Designing an antibody Fv against subtilisin inhibitor 1

How does an antibody grip a surface with so few large side chains to hold? This site on subtilisin inhibitor 1, from the grass family (Poaceae), is rich in glycine, alanine and proline, with a few larger hydrophobic residues set among polar and acidic ones. A binder has to accommodate backbone, hydrocarbon and charge within one small area.

Target sequence: MSTAKTSWPEVVGWPAAQAVTQVGTDRPDVAIEVLPSGTSVAPGFNRERVRVFFDGTGSVAATPVVG

Starting Fv: VH: QVQLVQSGAEVKKPGASVKVSCKASGYTDTLHYDHWVRQAPGQGLEWMGRIYPSKGVTKYAPRLQDRVTMTRDTSTSTVYMELSSLRSEDTAVYYCARLDLIDLMYYWGQGTTVTVSS VL: DVVMTQSPLSLPVTLGQPASISCKSSQSLLESNGNNYLHWFQQRPGQSPRRLIYKASNRDSGVPDRFSGSGSGTDFTLKISRVEAEDVGVYYCMQTLQDTLTFGQGTRLEIK

Structure prediction before any mutation:
């Protein structure tokens, strides 16, 4: 049984741009937002969005997830 | 090779404003995160703030937040730092520093000297 | 407000000898993800700064292996195992906790 990927724990610590590529490859149907860690974001769940937060070194700071 | 080219030296009077530009040479579009840092003569480095040009999201050093504005022009791959109500203490070399989110390297501009004198 | 304190502020060193620079922060730079958001920069005379070490101990690409970083939490150290003439300059620690940056005062390394 196949399910669409909704979480990318493997990209934590990667360069943010590489994580964006991986998410886009795995889920070409989602919009990807790339944001500095700590950025205030609009509330709400979106099944077609993945946010990638990066730290001050440009590395992915937290697991990207659909929502 | 990425090079950041900053606008030229400025001489300003107290109370004026200055706007310094920083443009990437050699390519036009990367995912990046840009900081502005200044250095008064004989002094250390002071962080002024940063901009994430892709979204225009900014954060400024608290000491400067009432006087600094950072903006971008995505069509020309240029970021700007504007400092208003200049004082003699604002005399410094102003650097842009880009964190490229592809290779995680910092690229620094050559610096822009701003002199504030009466 | 994170305060970064370096010592010494002036560091004369004989060529070929080791050098050590301390950086202390007013609050822990260790996040729950296991990373220390403390970085080291070098500024040679007349040049823009360049990053040497990121996240306490990781050397940037192209940085000679005589440079190493260590420490965690509030106490960090930059070491140069054998100082060369090209190492003259000012060294800054910098923190990036919560997407803000604060530099230490700088340590001026000179050949004596």

HC and LC mark the binder's heavy and light chains, each numbered sequentially rather than by an antibody scheme. All structures and binding changes here come from computational prediction, not measurement. Each mutant is made from the parent sequence, meaning the best design so far, and is compared with it.

1. Problem: Judge the HC Y52F mutant: does predicted binding drop? Solution: No, it holds steady, and the parent sequence stays. In CDR-H2, tyrosine lies against target V34, P36 and F54 and hydrogen-bonds to the V34 backbone. Phenylalanine loses the bond but keeps the packing, which suggests that the ring matters more than its hydroxyl.

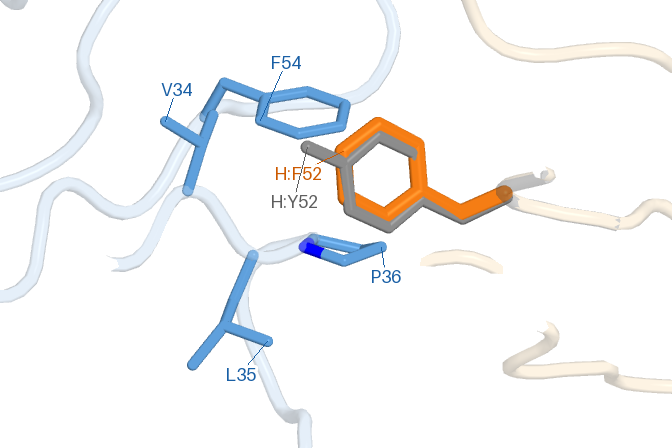
HC Y52F, with the old side chain in gray, the new one in orange, and target V34, L35, P36 and F54 in blue. In every panel, a dashed line is a polar contact in that particular model; the text follows the consensus of the predictions, so the two can differ.

2. Problem: Is the interaction likely to be reinforced by HC R50I? Solution: No, it is likely undermined, so arginine stays. This CDR-H2 arginine rests against target P36, and with isoleucine the binder cannot be placed reliably. A shorter, branched side chain may fail to reach the proline, but there is no dependable structure to check.

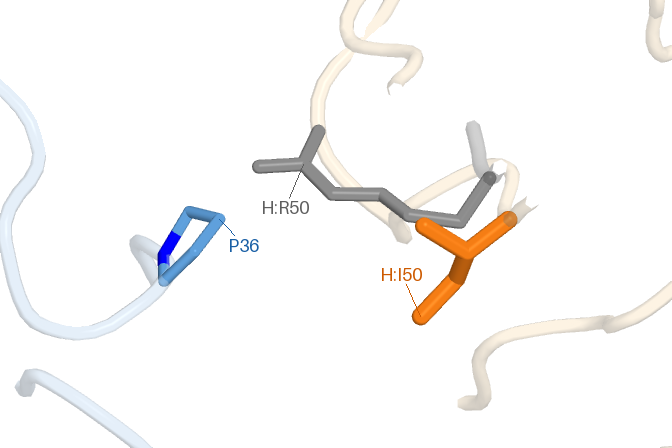
HC R50I, shown with target P36.

3. Problem: Estimate whether HC Y33L improves, impairs or maintains binding. Solution: It is predicted to improve binding greatly, and the mutant becomes the parent sequence. In CDR-H1, tyrosine touches target P36 and F54, whereas leucine touches only F54. Elsewhere, HC K55 gains contact with target L35, and LC K55 shifts its hydrogen bond from target T57 to S59. Removing the bulky ring may let the surrounding loops settle more comfortably.

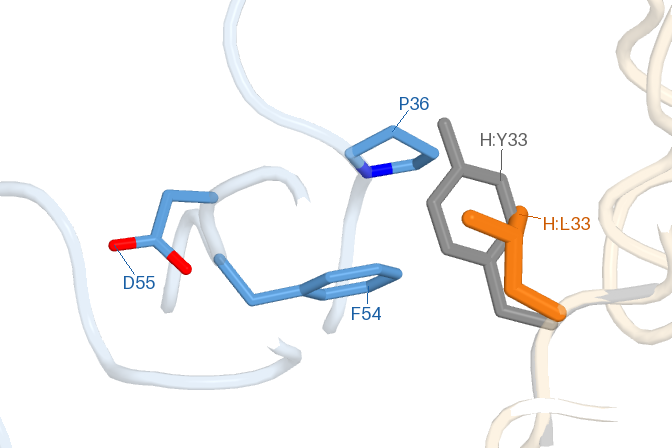
HC Y33L, shown with target P36, F54 and D55.

4. Problem: The claim is that the HC K55E mutant binds better than the parent sequence. Agree or disagree? Solution: Disagree; it is predicted to be about equal and is not kept. Lysine and glutamate both lean on target L35 from CDR-H2. Since reversing the charge changes little, the contact probably uses the hydrocarbon stem they share.

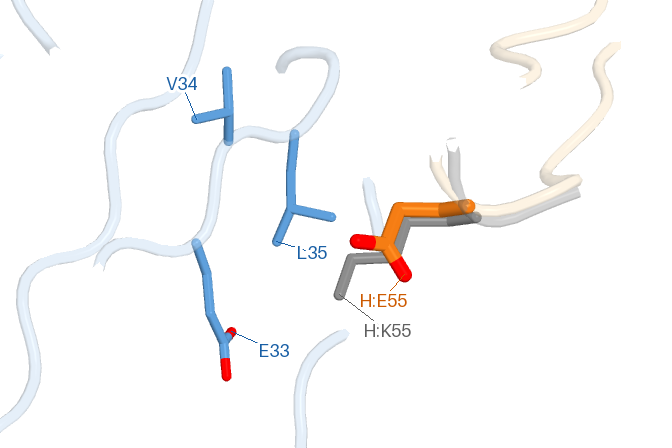
HC K55E, shown with target E33, V34 and L35.

5. Problem: In your view, is HC L99Q a gain or a loss for binding? Solution: It is a large predicted loss, so leucine stays. Glutamine keeps this CDR-H3 position's contact with target T57 and adds a hydrogen bond to its backbone. HC L101 also gains a backbone bond to target A16, while HC R50 loses target P36. The new bonds may not repay that loss and the cost of stripping water from a polar amide.

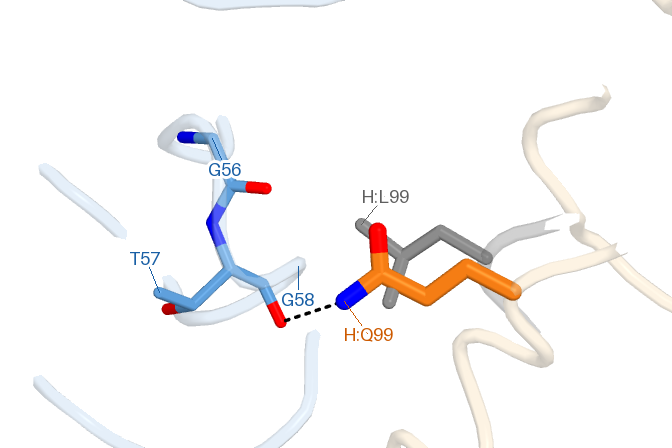
HC L99Q, shown with target G56, T57 and G58.

6. Problem: Judge the LC T96L mutant: does predicted binding drop? Solution: Yes, it drops, and threonine is retained. From CDR-L3, threonine meets target G56. Leucine reaches both G56 and T57, and LC K55 regains its hydrogen bond to target T57. These added contacts do not explain the decline, though a larger side chain could crowd the target loop.

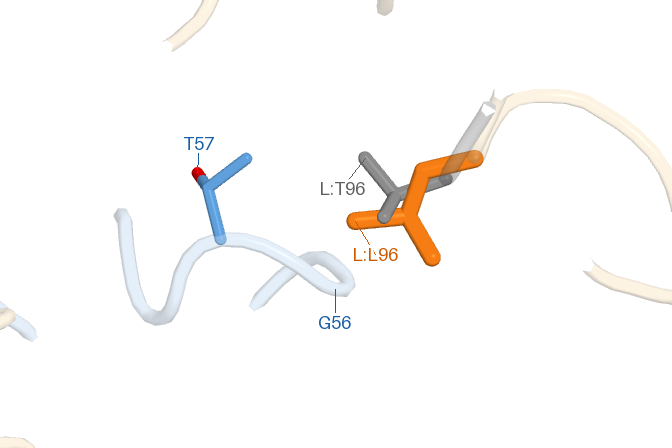
LC T96L, shown with target G56 and T57.

7. Problem: Is HC L104H likely to reinforce the interaction? Solution: No, it is expected to undermine it severely and is set aside. Leucine in CDR-H3 spans target P15 and G58, while histidine keeps only P15. A flat, polar ring probably fits the proline and glycine surface less well than an aliphatic side chain does.

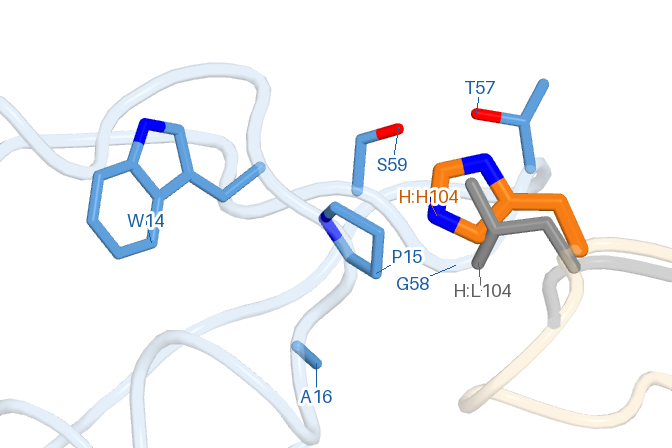
HC L104H, shown with target P15, G58 and their neighbors.

8. Problem: Estimate whether HC I102E improves, impairs or maintains binding. Solution: It improves predicted binding and enters the parent sequence. Like isoleucine, glutamate at this CDR-H3 position sits against target A17, but its backbone also hydrogen-bonds to target Q18. Next door, HC L101 gains a backbone bond to target A16. The benefit may come from better seating of the loop against the helix, as no salt bridge appears.

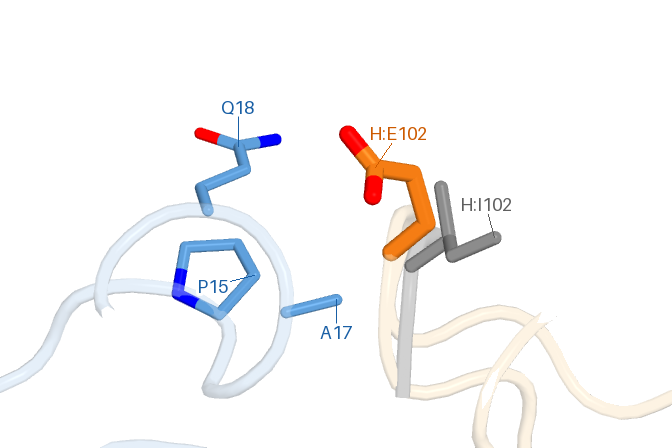
HC I102E, shown with target P15, A17 and Q18.

9. Problem: The claim is that LC K55L makes a better binder. Agree or disagree? Solution: Disagree; computed binding is about equal, and lysine stays. This CDR-L2 lysine forms a salt bridge with target D55 and hydrogen bonds with target T57 and S59. Leucine gives these up but still touches T57, which LC Y37 now meets too. The polar bonds may be worth little more than the interactions with water that they displace.

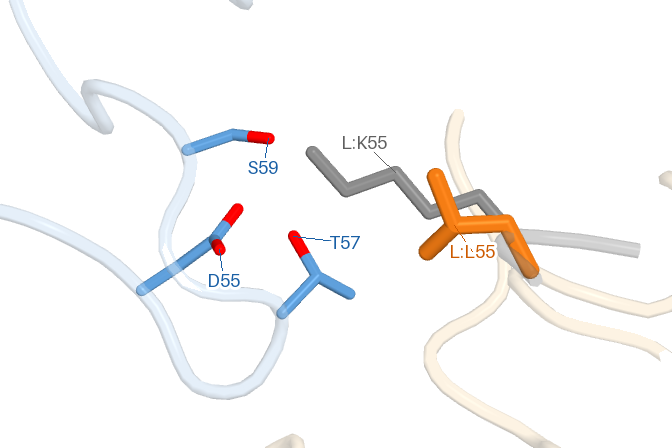
LC K55L, shown with target D55, T57 and S59.

10. Problem: Would you call the combination of HC L31Y, L99S, E102L and L104S a gain or a loss? Solution: It is a heavy predicted loss, and none of it is kept. In the parent sequence, HC L31 meets target V34, HC L99 meets T57, HC E102 meets A17 and Q18, and HC L104 meets P15 and G58. The mutant has no trustworthy bound arrangement. The serines plausibly remove useful nonpolar surface, but no single replacement can be blamed.

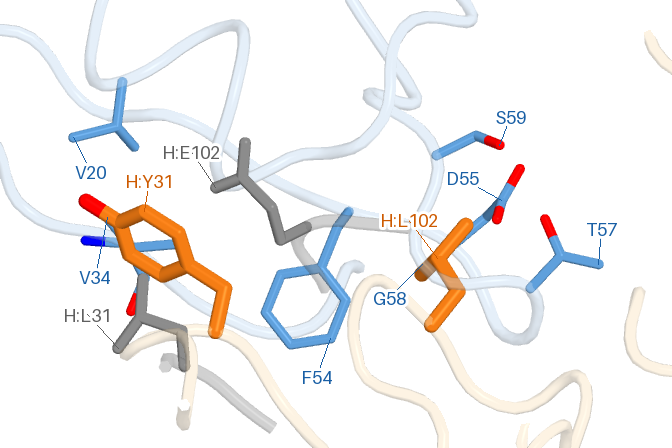
HC E102L and L31Y, with the mutant laid onto the parent's pose, shown with target residues including V20, V34 and F54.

11. Problem: Judge the HC L101I mutant: does modelled binding drop? Solution: Yes, it drops, so leucine remains. This CDR-H3 leucine nestles against target A16, F54 and G58, and its backbone hydrogen-bonds to those of A16 and A17. Isoleucine keeps only F54, and HC E102 loses its bond to target Q18. New contacts from HC L33, Y52 and Y106, to target P36, L35 and G56 respectively, do not compensate. Branching closer to the backbone probably disturbs the loop's fit against the helix.

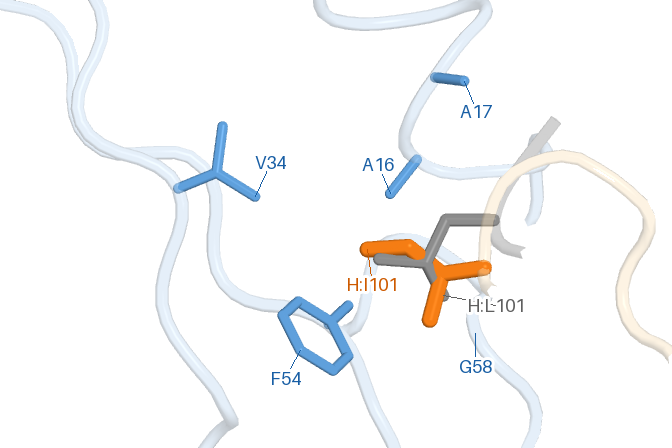
HC L101I, shown with target A16, A17, V34, F54 and G58.

12. Problem: Are HC L33Y, K55L and E102L, together with LC E31D, likely to reinforce the interaction? Solution: No, they are predicted to undermine it badly, and the parent sequence stands. Beforehand, HC L33 grazes target F54, HC K55 touches L35, HC E102 engages A17 and Q18, and LC E31 has no lasting contact. Afterward, the complex is too uncertain to read. Undoing the favorable HC Y33L replacement is a reasonable suspect, though this mutant does not isolate it.

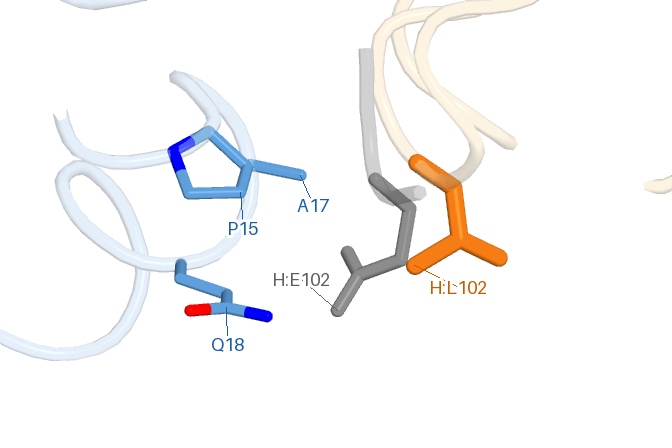
HC E102L, shown with target P15, A17 and Q18.

13. Problem: Estimate whether LC D99S improves, impairs or maintains binding. Solution: It is expected to maintain binding and is not carried forward. Aspartate in CDR-L3 only brushes target P36 and S37, and serine makes no consistent contact. There seems to be little to lose at this edge of the interface.

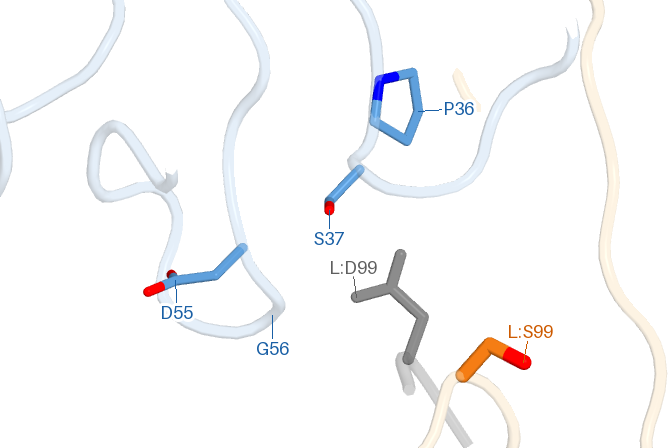
LC D99S, shown with target P36, S37, D55 and G56.

14. Problem: The claim is that the HC L101R mutant outperforms the parent sequence. Agree or disagree? Solution: Disagree; it is predicted to bind far worse and is discarded. Leucine fits among target A16, F54 and G58 while its backbone pairs with the helix, but the arginine mutant yields no reliable placement. A long, charged side chain probably cannot be accommodated in this largely nonpolar space.

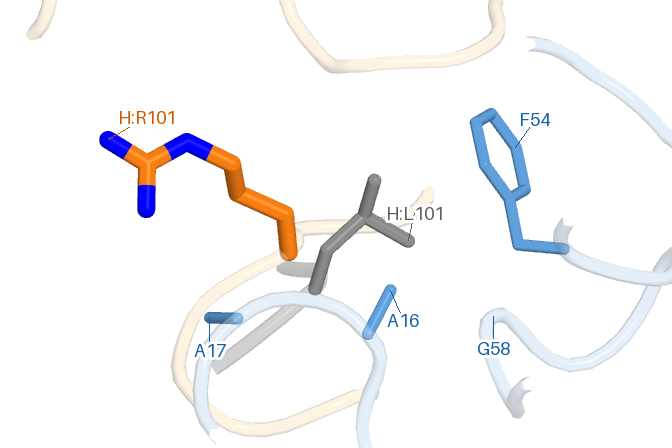
HC L101R, shown with target A16, A17, F54 and G58.

15. Problem: In your view, is HC L33F a gain or a loss? Solution: It is a large computed loss, so leucine stays. Leucine only skims target F54, whereas phenylalanine presses against both P36 and F54, and HC K55 loses target L35. This resembles the original arrangement with tyrosine, suggesting that the trouble at this position is ring bulk rather than the hydroxyl.

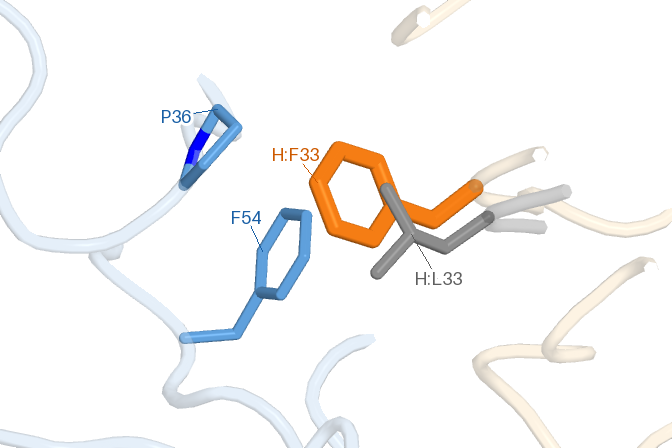
HC L33F, shown with target P36 and F54.

16. Problem: Judge the HC L104I mutant: does predicted binding drop? Solution: Yes, it drops, and the parent sequence is unchanged. Both isomers touch target P15 and G58, but with isoleucine HC K55 loses target L35. The local contacts do not explain the difference, though the altered branching may shift how the binder sits.

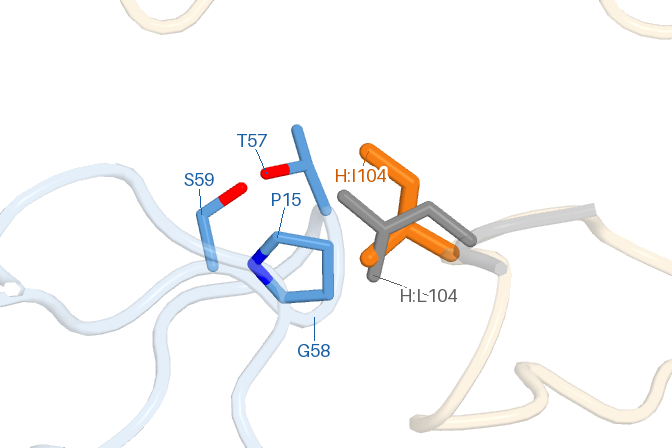
HC L104I, shown with target P15, T57, G58 and S59.

17. Problem: Is HC Y52F likely to reinforce the interaction in the present parent sequence? Solution: Yes, it is likely reinforced, and the replacement is kept. As before, the ring holds target V34, P36 and F54 and gives up the bond to the V34 backbone. This time HC V57 also gains contact with target P36. The same replacement is neutral in mutant 1, so its value appears to depend on HC Y33L, HC I102E or both.

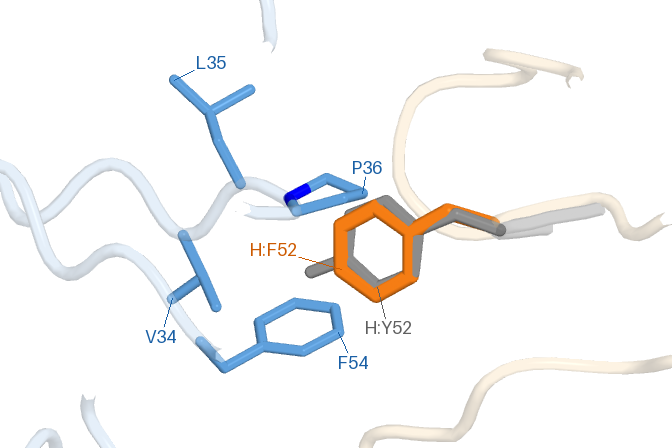
HC Y52F, shown with target V34, L35, P36 and F54.

18. Problem: Estimate whether HC S54E and V57I, together with LC L97I and D99E, improve, impair or maintain binding. Solution: They improve predicted binding, and all are carried forward. HC V57 rests on target P36, whereas isoleucine lightly brushes L35, P36 and T39. LC E99 reaches target G38, where aspartate has no stable contact, and HC L31 gains target A17. HC 54 and LC 97 make no persistent contact before or after. Longer reach at the rim may help, but the credit belongs to the group.

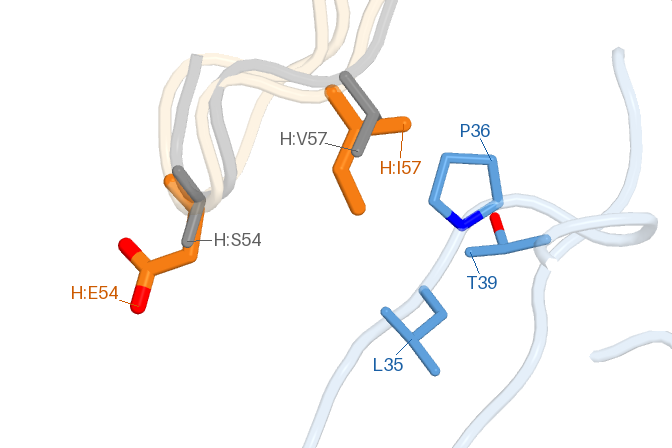
HC V57I and S54E, shown with target L35, P36 and T39.

The best design overall is mutant 18, which carries HC Y33L, Y52F, S54E, V57I and I102E with LC L97I and D99E. It is predicted to bind far better than the starting Fv, and its interface is modelled with confidence.

Final Fv: VH: QVQLVQSGAEVKKPGASVKVSCKASGYTDTLHLDHWVRQAPGQGLEWMGRIFPEKGITKYAPRLQDRVTMTRDTSTSTVYMELSSLRSEDTAVYYCARLDLEDLMYYWGQGTTVTVSS VL: DVVMTQSPLSLPVTLGQPASISCKSSQSLLESNGNNYLHWFQQRPGQSPRRLIYKASNRDSGVPDRFSGSGSGTDFTLKISRVEAEDVGVYYCMQTIQETLTFGQGTRLEIK

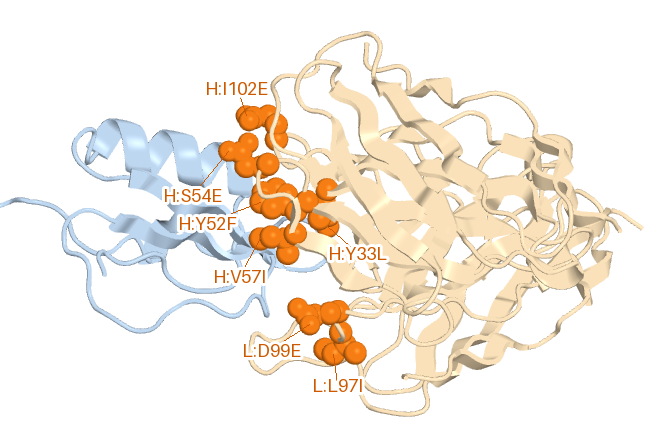
The whole final complex, with the target in pale blue, the binder in pale orange, and side chains that differ from the start as orange spheres.

What does this target want from a binder? The predictions favor closely fitted nonpolar side chains supported by backbone hydrogen bonds. CDR-H3 carries much of the interface through leucines: HC L99 on target T57, HC L104 on target P15 and G58, and HC L101 among target A16, F54 and G58, with its backbone bonded to A16 and A17. Beside them, glutamate is preferred to isoleucine at HC 102. Around target V34, P36 and F54, the favored set is leucine at HC 33, arginine at HC 50 and phenylalanine at HC 52. At LC 96, threonine suits target G56 better than leucine does.

The predictions argue against an aromatic ring at HC 33, polar or charged replacements for the CDR-H3 leucines, and even isoleucine at HC 101 or 104. Positive charge appears dispensable at HC 55 and LC 55. Extra contacts alone do not make a better design here, and side-chain shape seems the more useful guide.